# Changes to an antibody Fv at the surface of a Sel1 repeat protein

A phenylalanine on one helix, with lysines and acidic residues nearby, marked the site studied here. The target was a Sel1 repeat family protein from Panagrolaimus sp. PS1159, possibly a single domain of it, and the binder was an antibody Fv. All structures and effects on binding are computed estimates, and none was measured.

Target sequence: MGGINEAQHALGLAYEYGIGINKDCQKAAKWYEKAVKKGFIASAYKLGELYSNGLGVEKSDIKAFYHFKFGADEGDTEAMINLANSYIIADGTEKL

Starting Fv: VH: EVQLVESGGGLVQPKGSLKLSCAASGFTFSDFIMNWVRQAPGKGLEWVARIQTKSNSYATYYADSVKDRFTISRDDSQSMLYLQMNNLKTEDTAMYYCVRNRHYKYYSSNPVYKEYWGQGTLVTVSA VL: DIQMTQSTSSLSASLGDRVTISCRASQDIFNAVNWYQQKPDGTVKVLIYYTDTLQSGVPSRFSGSGSGTDYSLTISNLEQEDIATYFCQQRIDPPWTFGGGTKLEIK

This is the structural model for those sequences.
Amino acid sequence: MGGINEAQHALGLAYEYGIGINKDCQKAAKWYEKAVKKGFIASAYKLGELYSNGLGVEKSDIKAFYHFKFGADEGDTEAMINLANSYIIADGTEKL
Amino acid sequence: EVQLVESGGGLVQPKGSLKLSCAASGFTFSDFIMNWVRQAPGKGLEWVARIQTKSNSYATYYADSVKDRFTISRDDSQSMLYLQMNNLKTEDTAMYYCVRNRHYKYYSSNPVYKEYWGQGTLVTVSA
Amino acid sequence: DIQMTQSTSSLSASLGDRVTISCRASQDIFNAVNWYQQKPDGTVKVLIYYTDTLQSGVPSRFSGSGSGTDYSLTISNLEQEDIATYFCQQRIDPPWTFGGGTKLEIK
Repeated sequence: MGGINEAQHALGLAYEYGIGINKDCQKAAKWYEKAVKKGFIASAYKLGELYSNGLGVEKSDIKAFYHFKFGADEGDTEAMINLANSYIIADGTEKL
Repeated sequence: EVQLVESGGGLVQPKGSLKLSCAASGFTFSDFIMNWVRQAPGKGLEWVARIQTKSNSYATYYADSVKDRFTISRDDSQSMLYLQMNNLKTEDTAMYYCVRNRHYKYYSSNPVYKEYWGQGTLVTVSA
Repeated sequence: DIQMTQSTSSLSASLGDRVTISCRASQDIFNAVNWYQQKPDGTVKVLIYYTDTLQSGVPSRFSGSGSGTDYSLTISNLEQEDIATYFCQQRIDPPWTFGGGTKLEIK
């Protein structure tokens, strides 16, 4: 049995992809944020993706960069890869 | 149980060198990001350095105040964290803590994966 | 570097009181703040991750709140064992800076 932060991440996924409920990226972002607050680092990567693509949130390369960076610095390998890609396109890092 | 035991502190003159060690036990050391944090006498906490796990290529981070003088390293086979300190200055005088990061993919509230602090080793840099 | 300011360096309170310790960041840190307790003997432990997530084993009288640049640690029903110095730390951008600390004493 996972904890509340794992369940919050799973709700984020369900709303992002419409698994058993109607797709709603606004709600997905909110559930991912709750999971990040409870320490589920993988949700930080998902939040970064939503901000990078403007899905359910206003598109923001700066917010995407910081969510990827937070995940990467805390050891999430997927976030490390996406942080490197963010530097390549330079959108997030130039605005900092 | 989880233990982090720092050693190697002592009295050293300015421009000298010292190597700190942190012996880890009670957990799978190679799975955790590790840090050094210091506290000058009567002062607050200052993060000093961080080293990632093998899966993130052992990437290192340093505070500007120690960059190019201190080197963080780890030996996963021996469960050891190190801090090589060169060109020491009086402002480096502090208690140095070995700090285990919380694990990134598990519940932070589970005590097995929590952030953990050693008791520290004292470094005194004095002429 | 992101500065973390704990404007109150020392706080005196009575057993059973509710105290609030404030921490301000020089820029938005996206809720990435931890709170630490340092006992008089130098022992440091984490109390709260990510603004308001209580570490297992930490009494529920500890709570965290805040957003943006302004964050707080609240201790309700103060007990003798709560004599300590409390630090905030931002976790968003290296160097991962701490606040200056707030020393809590029981009068």

The prefixes H: and L: mark the binder's heavy and light chains, target residues have no prefix, and numbering is sequential along each chain. Initially, the light chain covered that phenylalanine, F70, along with Y66 and K37, while the heavy chain lay mainly along A72 to T77. Each trial was built on and compared with the reference, the best design up to that point.

## Trial 1

H:S108Y replaced a CDR-H3 serine that grazed K38, and L:T53D replaced a CDR-L2 threonine that rested on K38 and hydrogen-bonded to the K37 backbone. Predicted affinity rose, and this design became the reference. H:Y108 hydrogen-bonded to K38, while L:D53 lay against both lysines and formed a salt bridge with K38. Charge pairing plausibly helped, although either change could have contributed.

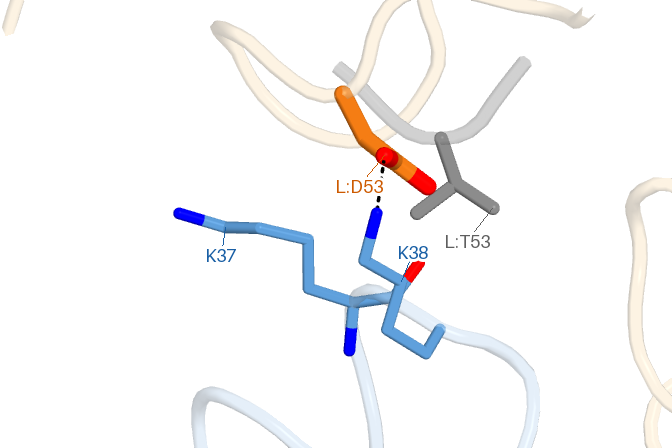
L:T53D beside K37 and K38, with the old side chain gray, the new one orange and target residues blue. In every panel, a dashed line is a polar contact in that particular model; the description keeps to bonds found in a majority of the models.

## Trial 2

L:Q27Y altered a CDR-L1 hydrogen-bond partner of Y66, and L:Y50D removed a CDR-L2 ring lying against E33, V36, K37 and F70. Predicted binding was far weaker. The Fv could not be placed reliably, so its new contacts were unknown. An aspartate would presumably cover V36 and F70 poorly and could repel E33.

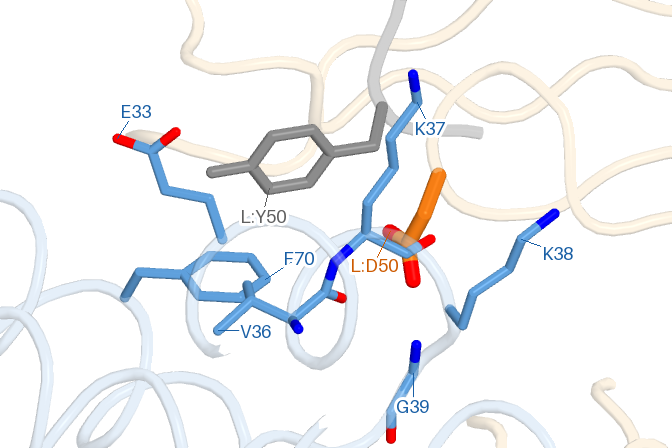
L:Y50D with E33, V36, K37 and F70.

## Trial 3

H:Y104L changed a CDR-H3 tyrosine touching G39, I41, F70 and E74, while L:I92K changed a CDR-L3 isoleucine resting on Y66 and F70. The pair came out far behind in the prediction, with no dependable binding arrangement. Placing a charge against the target's aromatic rings was a possible cause, though it was not tested alone.

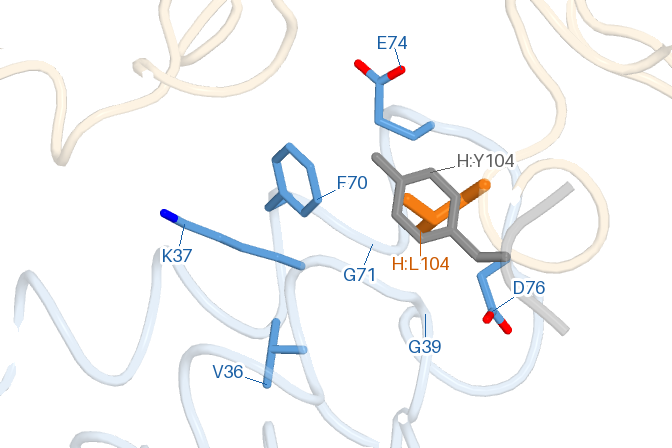
H:Y104L near G39, F70 and E74.

## Trial 4

H:Y108T and L:D53N replaced the tyrosine hydrogen-bonded to K38 and the aspartate paired with its charge. Predicted affinity fell. H:T108 made no lasting contact, and L:N53 bonded to the K37 backbone but could not form a salt bridge. Looser engagement of K38 probably mattered.

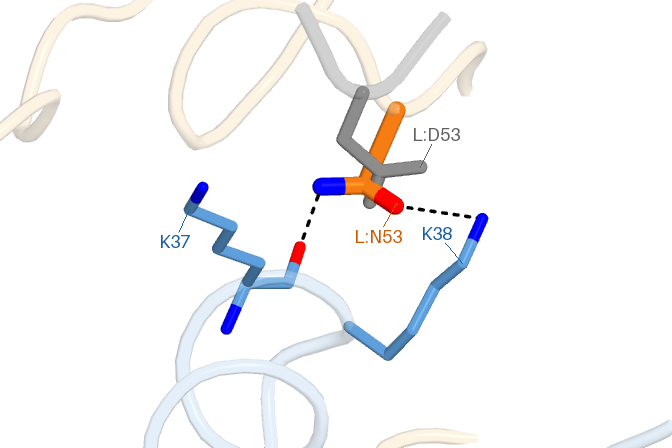
L:D53N beside K37 and K38.

## Trial 5

H:Y104N and H:Y107E removed two CDR-H3 rings, the first touching G39, I41, F70 and E74 and the second G2. The design came out ahead in the prediction and became the reference. H:N104 lay against I41 and made a backbone-to-backbone hydrogen bond with it, while H:E107 only brushed N5 and K38. Smaller side chains may have let the loop settle closer, even though H:N101 lost its bond to E74.

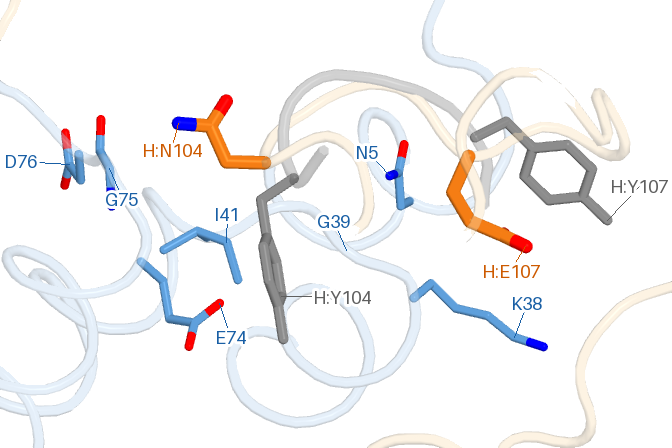
H:Y104N and H:Y107E with N5, K38, I41 and E74.

## Trial 6

H:Q52V replaced a CDR-H2 glutamine bonded to the backbones of A72 and D73, and L:D53W replaced the salt-bridge partner of K38. Predicted affinity fell sharply, and the modelled complex was too uncertain to interpret. Neither new side chain could reproduce the old polar interactions, a likely explanation.

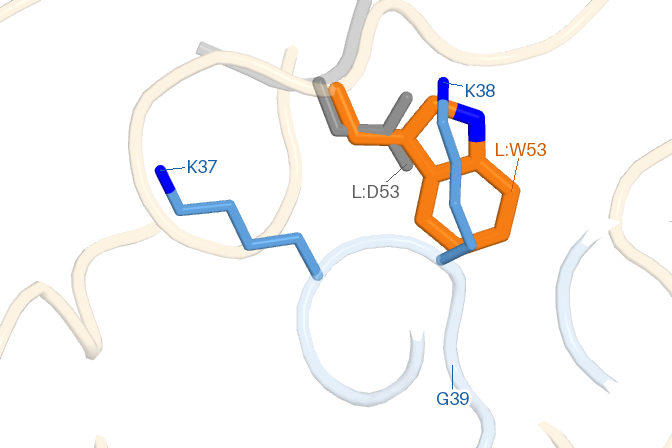
L:D53W near K37, K38 and G39.

## Trial 7

H:Y106N changed a CDR-H3 tyrosine resting on M1, and L:F30W enlarged a CDR-L1 ring set against K63, Y66 and H67. Predicted binding was weaker. H:N106 barely reached N5, and L:W30 kept K63 and Y66 but lost H67. The larger ring may have fitted this helix less well.

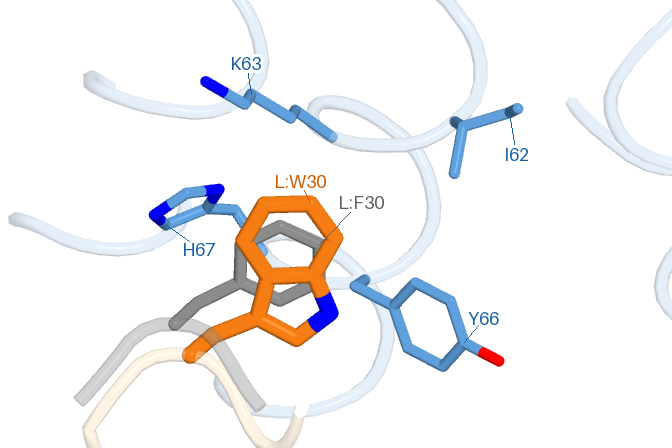
L:F30W with K63, Y66 and H67.

## Trial 8

H:S55G removed a CDR-H2 side chain that skimmed T77, and L:Y50R replaced the ring covering V36, K37 and F70. This variant came out behind in the prediction. H:G55 remained marginal, while L:R50 formed a salt bridge with E33 but no longer touched F70, and L:N31 lost its bond to E33. The new charge pair apparently did not make up for the aromatic packing.

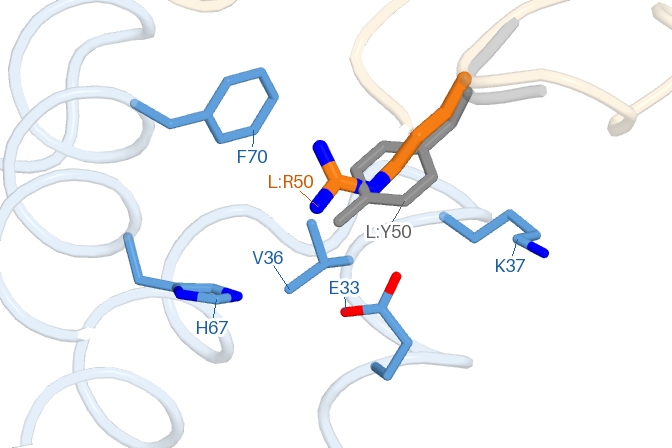
L:Y50R with E33, V36, K37 and F70.

## Trial 9

H:Y108S restored the starting serine in place of a tyrosine that by then rested on G2. Predicted binding was stronger, making this the new reference. The serine had no persistent target contact, but H:R102 gained packing against G39 and H:E107 against G3. Removing the ring probably let neighboring loop residues sit better.

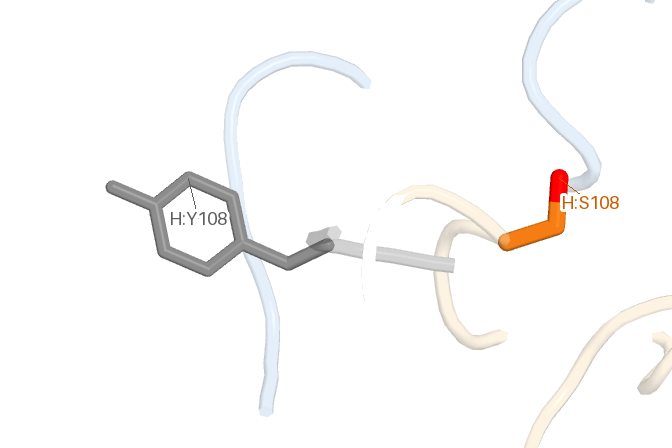
H:Y108S, with the old binder laid onto the new pose and no target residue close enough to draw.

## Trial 10

H:Y106N again removed the ring on M1, this time with L:D53E lengthening the acid paired with K38. Predicted affinity was essentially unchanged, and the reference stayed. L:E53 kept the salt bridge, and H:N106 lightly touched N5, K38 and G39. Either acid thus seemed adequate, and the tolerance of H:Y106N cast suspicion on L:F30W in trial 7.

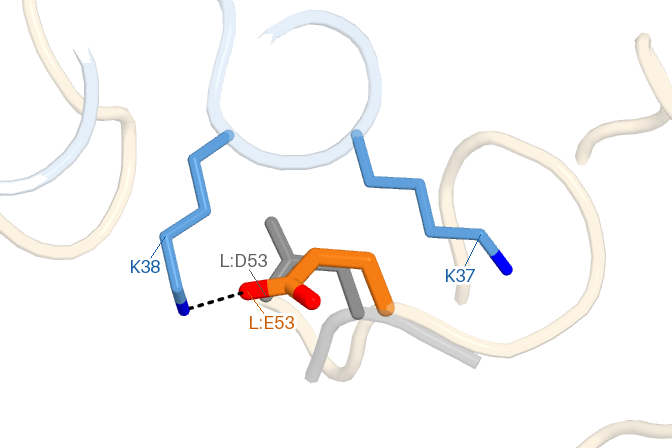
L:D53E beside K37 and K38.

## Trial 11

H:N104R replaced the asparagine that engaged I41 and the G75 backbone, and L:D52S removed a CDR-L2 salt bridge to K37. The design came out about level in the prediction and was not kept. H:R104 preserved the backbone bond to I41, and L:S52 hydrogen-bonded to K37. These polar contacts apparently sufficed.

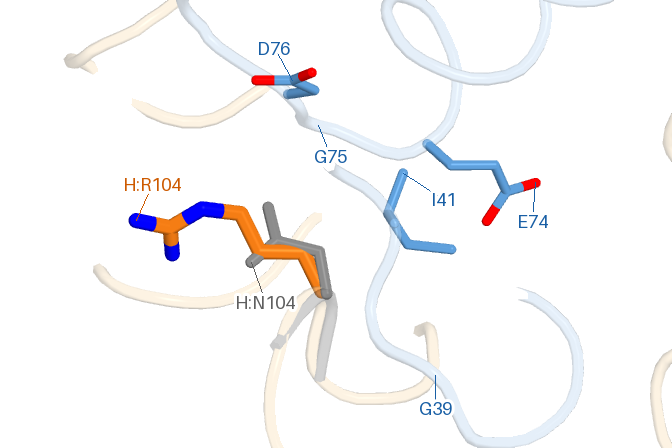
H:N104R near I41, E74 and G75.

## Trial 12

H:K105S shortened a CDR-H3 lysine that lay against F40 and bonded through its backbone to N5 and G39. Predicted binding was much the same, so the lysine stayed. Serine lost the F40 contact but kept the hydrogen bonds, suggesting that the main chain did the useful work.

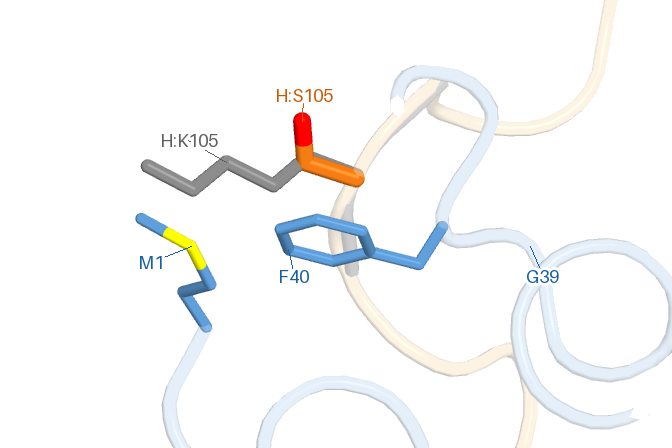
H:K105S with M1, G39 and F40.

## Trial 13

H:E107L replaced a glutamate that by then lay along G3, I4 and N5, bonding to the backbones of the last two. Predicted affinity held steady, and the change was not adopted. Leucine covered the same residues plus K38, and this packing may have offset the lost hydrogen bonds.

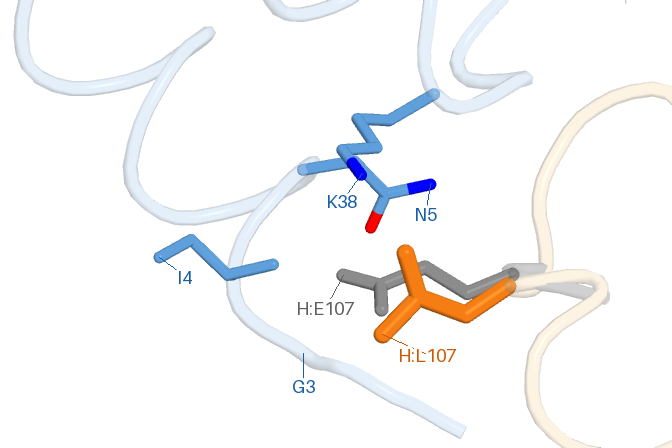
H:E107L with G3, I4, N5 and K38.

## Trial 14

H:N56D charged a CDR-H2 asparagine that touched M80 and bonded to T77 and the G75 backbone, while L:D53S removed the acid facing K38. Predicted binding was much weaker. H:D56 kept only M80, L:S53 engaged only K37, and H:Q52 lost its bond to A72. Aspartate cannot donate a hydrogen bond to a backbone carbonyl, so both changes plausibly hurt.

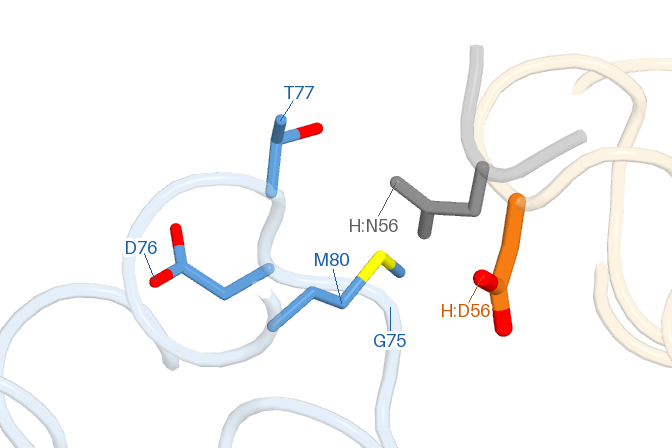
H:N56D near G75, D76, T77 and M80.

## Trial 15

L:F30K replaced the ring lying against K63, Y66 and H67. On its own, this change sent predicted affinity steeply down. The lysine barely reached K63, and L:Q27 and L:D93 both lost contact with Y66. The phenylalanine probably anchored this edge, where a positive charge would also sit poorly beside K63.

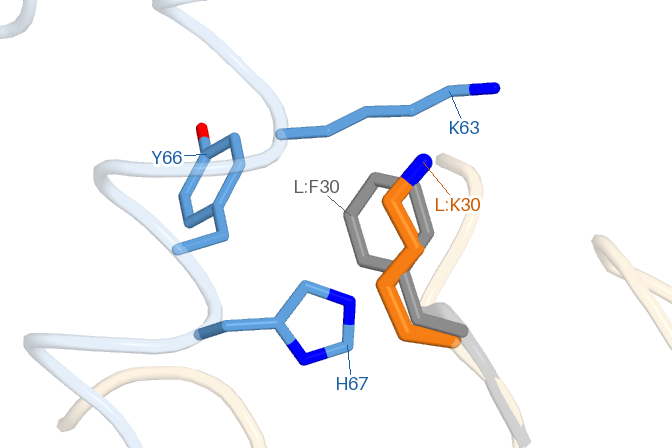
L:F30K with K63, Y66 and H67.

## Trial 16

H:N104S shortened the asparagine at I41 and G75, and L:P94N replaced a CDR-L3 proline that grazed K69 and D73. The pair came out roughly even in the prediction and was set aside. H:S104 retained the backbone bond to I41, L:N94 stayed peripheral, and H:R50 switched its salt bridge from E74 to D73. Again, the backbone at H:104 seemed more important than the side chain.

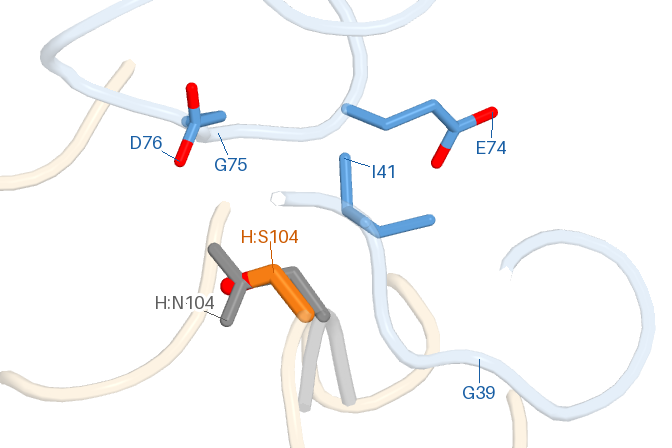
H:N104S near I41, E74 and G75.

## Trial 17

H:R102Y replaced a CDR-H3 arginine that touched G39 and bonded to the K37 backbone, and H:E107Y replaced the glutamate along G3 to N5. Predicted affinity dropped. H:Y102 instead met I41 and hydrogen-bonded to E74, while H:Y107 touched only K38. The rings likely drew the loop away from its earlier backbone partners.

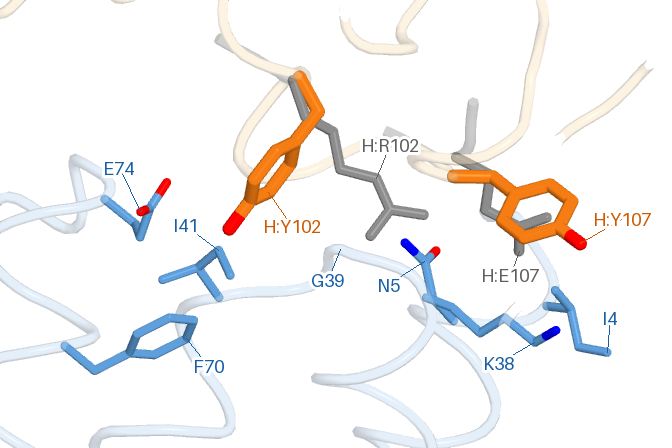
H:E107Y and H:R102Y with I4, N5, K38, I41 and E74.

## Trial 18

H:R102F removed the same arginine from K37 and G39, and H:N104Y restored the starting tyrosine in place of the asparagine at I41 and G75. The variant came out far behind in the prediction. Both rings pressed on I41, and although H:Y104 kept the backbone bond there, H:K105 lost G39 and F40. Crowding may have shifted the loop.

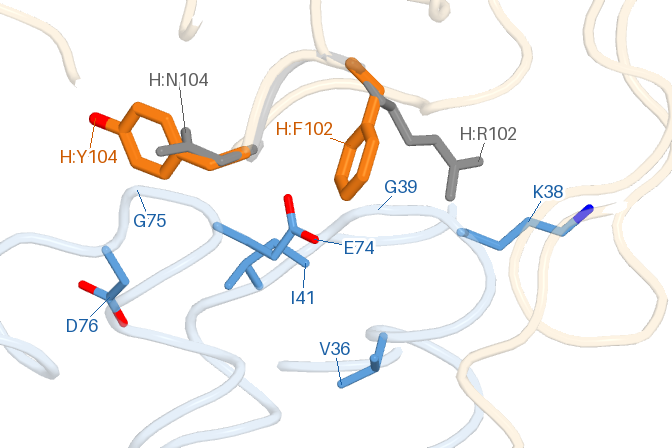
H:N104Y and H:R102F with G39, I41, E74 and G75.

## The final design

The best design was that of trial 9, carrying H:Y104N, H:Y107E and L:T53D. Its predicted binding was far stronger than that of the starting Fv, and its interface was modelled with confidence.

Final Fv: VH: EVQLVESGGGLVQPKGSLKLSCAASGFTFSDFIMNWVRQAPGKGLEWVARIQTKSNSYATYYADSVKDRFTISRDDSQSMLYLQMNNLKTEDTAMYYCVRNRHNKYESSNPVYKEYWGQGTLVTVSA VL: DIQMTQSTSSLSASLGDRVTISCRASQDIFNAVNWYQQKPDGTVKVLIYYTDDLQSGVPSRFSGSGSGTDYSLTISNLEQEDIATYFCQQRIDPPWTFGGGTKLEIK

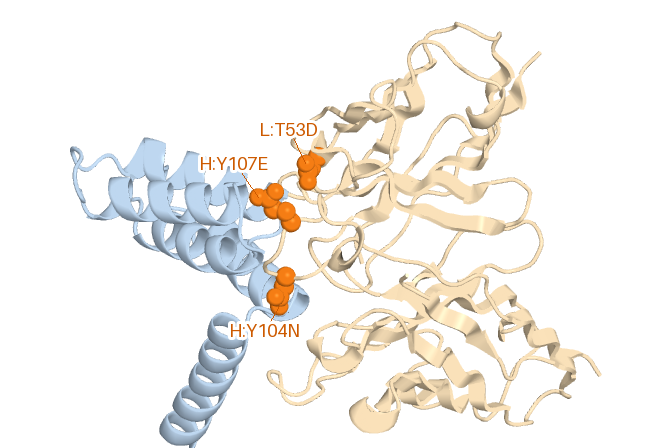
The final complex, with the target pale blue, the binder pale orange and side chains that differ from the start as orange spheres.

## What the target favored

The predictions favored hydrophobic cover over Y66 and F70, supplied by L:F30, L:Y50 and L:I92. Every design with a charge at one of these positions fared worse, though only L:F30K was tested alone. Facing K38, they favored an acid at L:53, either aspartate or glutamate.

Along A72 to T77, the preferred designs kept the hydrogen-bonding amides of H:Q52 and H:N56. H:R50 and L:R91 paired with E74 in the final design but were never varied.

In CDR-H3, the predictions favored arginine at H:102 and backbone bonds from H:104 and H:105 to I41, G39 and N5. Side chains could vary at H:104 to H:107 while that backbone fit held, and a small serine suited H:108. The main things to avoid were added aromatic bulk in this loop, loss of the acid at L:53, and charges against the target's aromatic patch.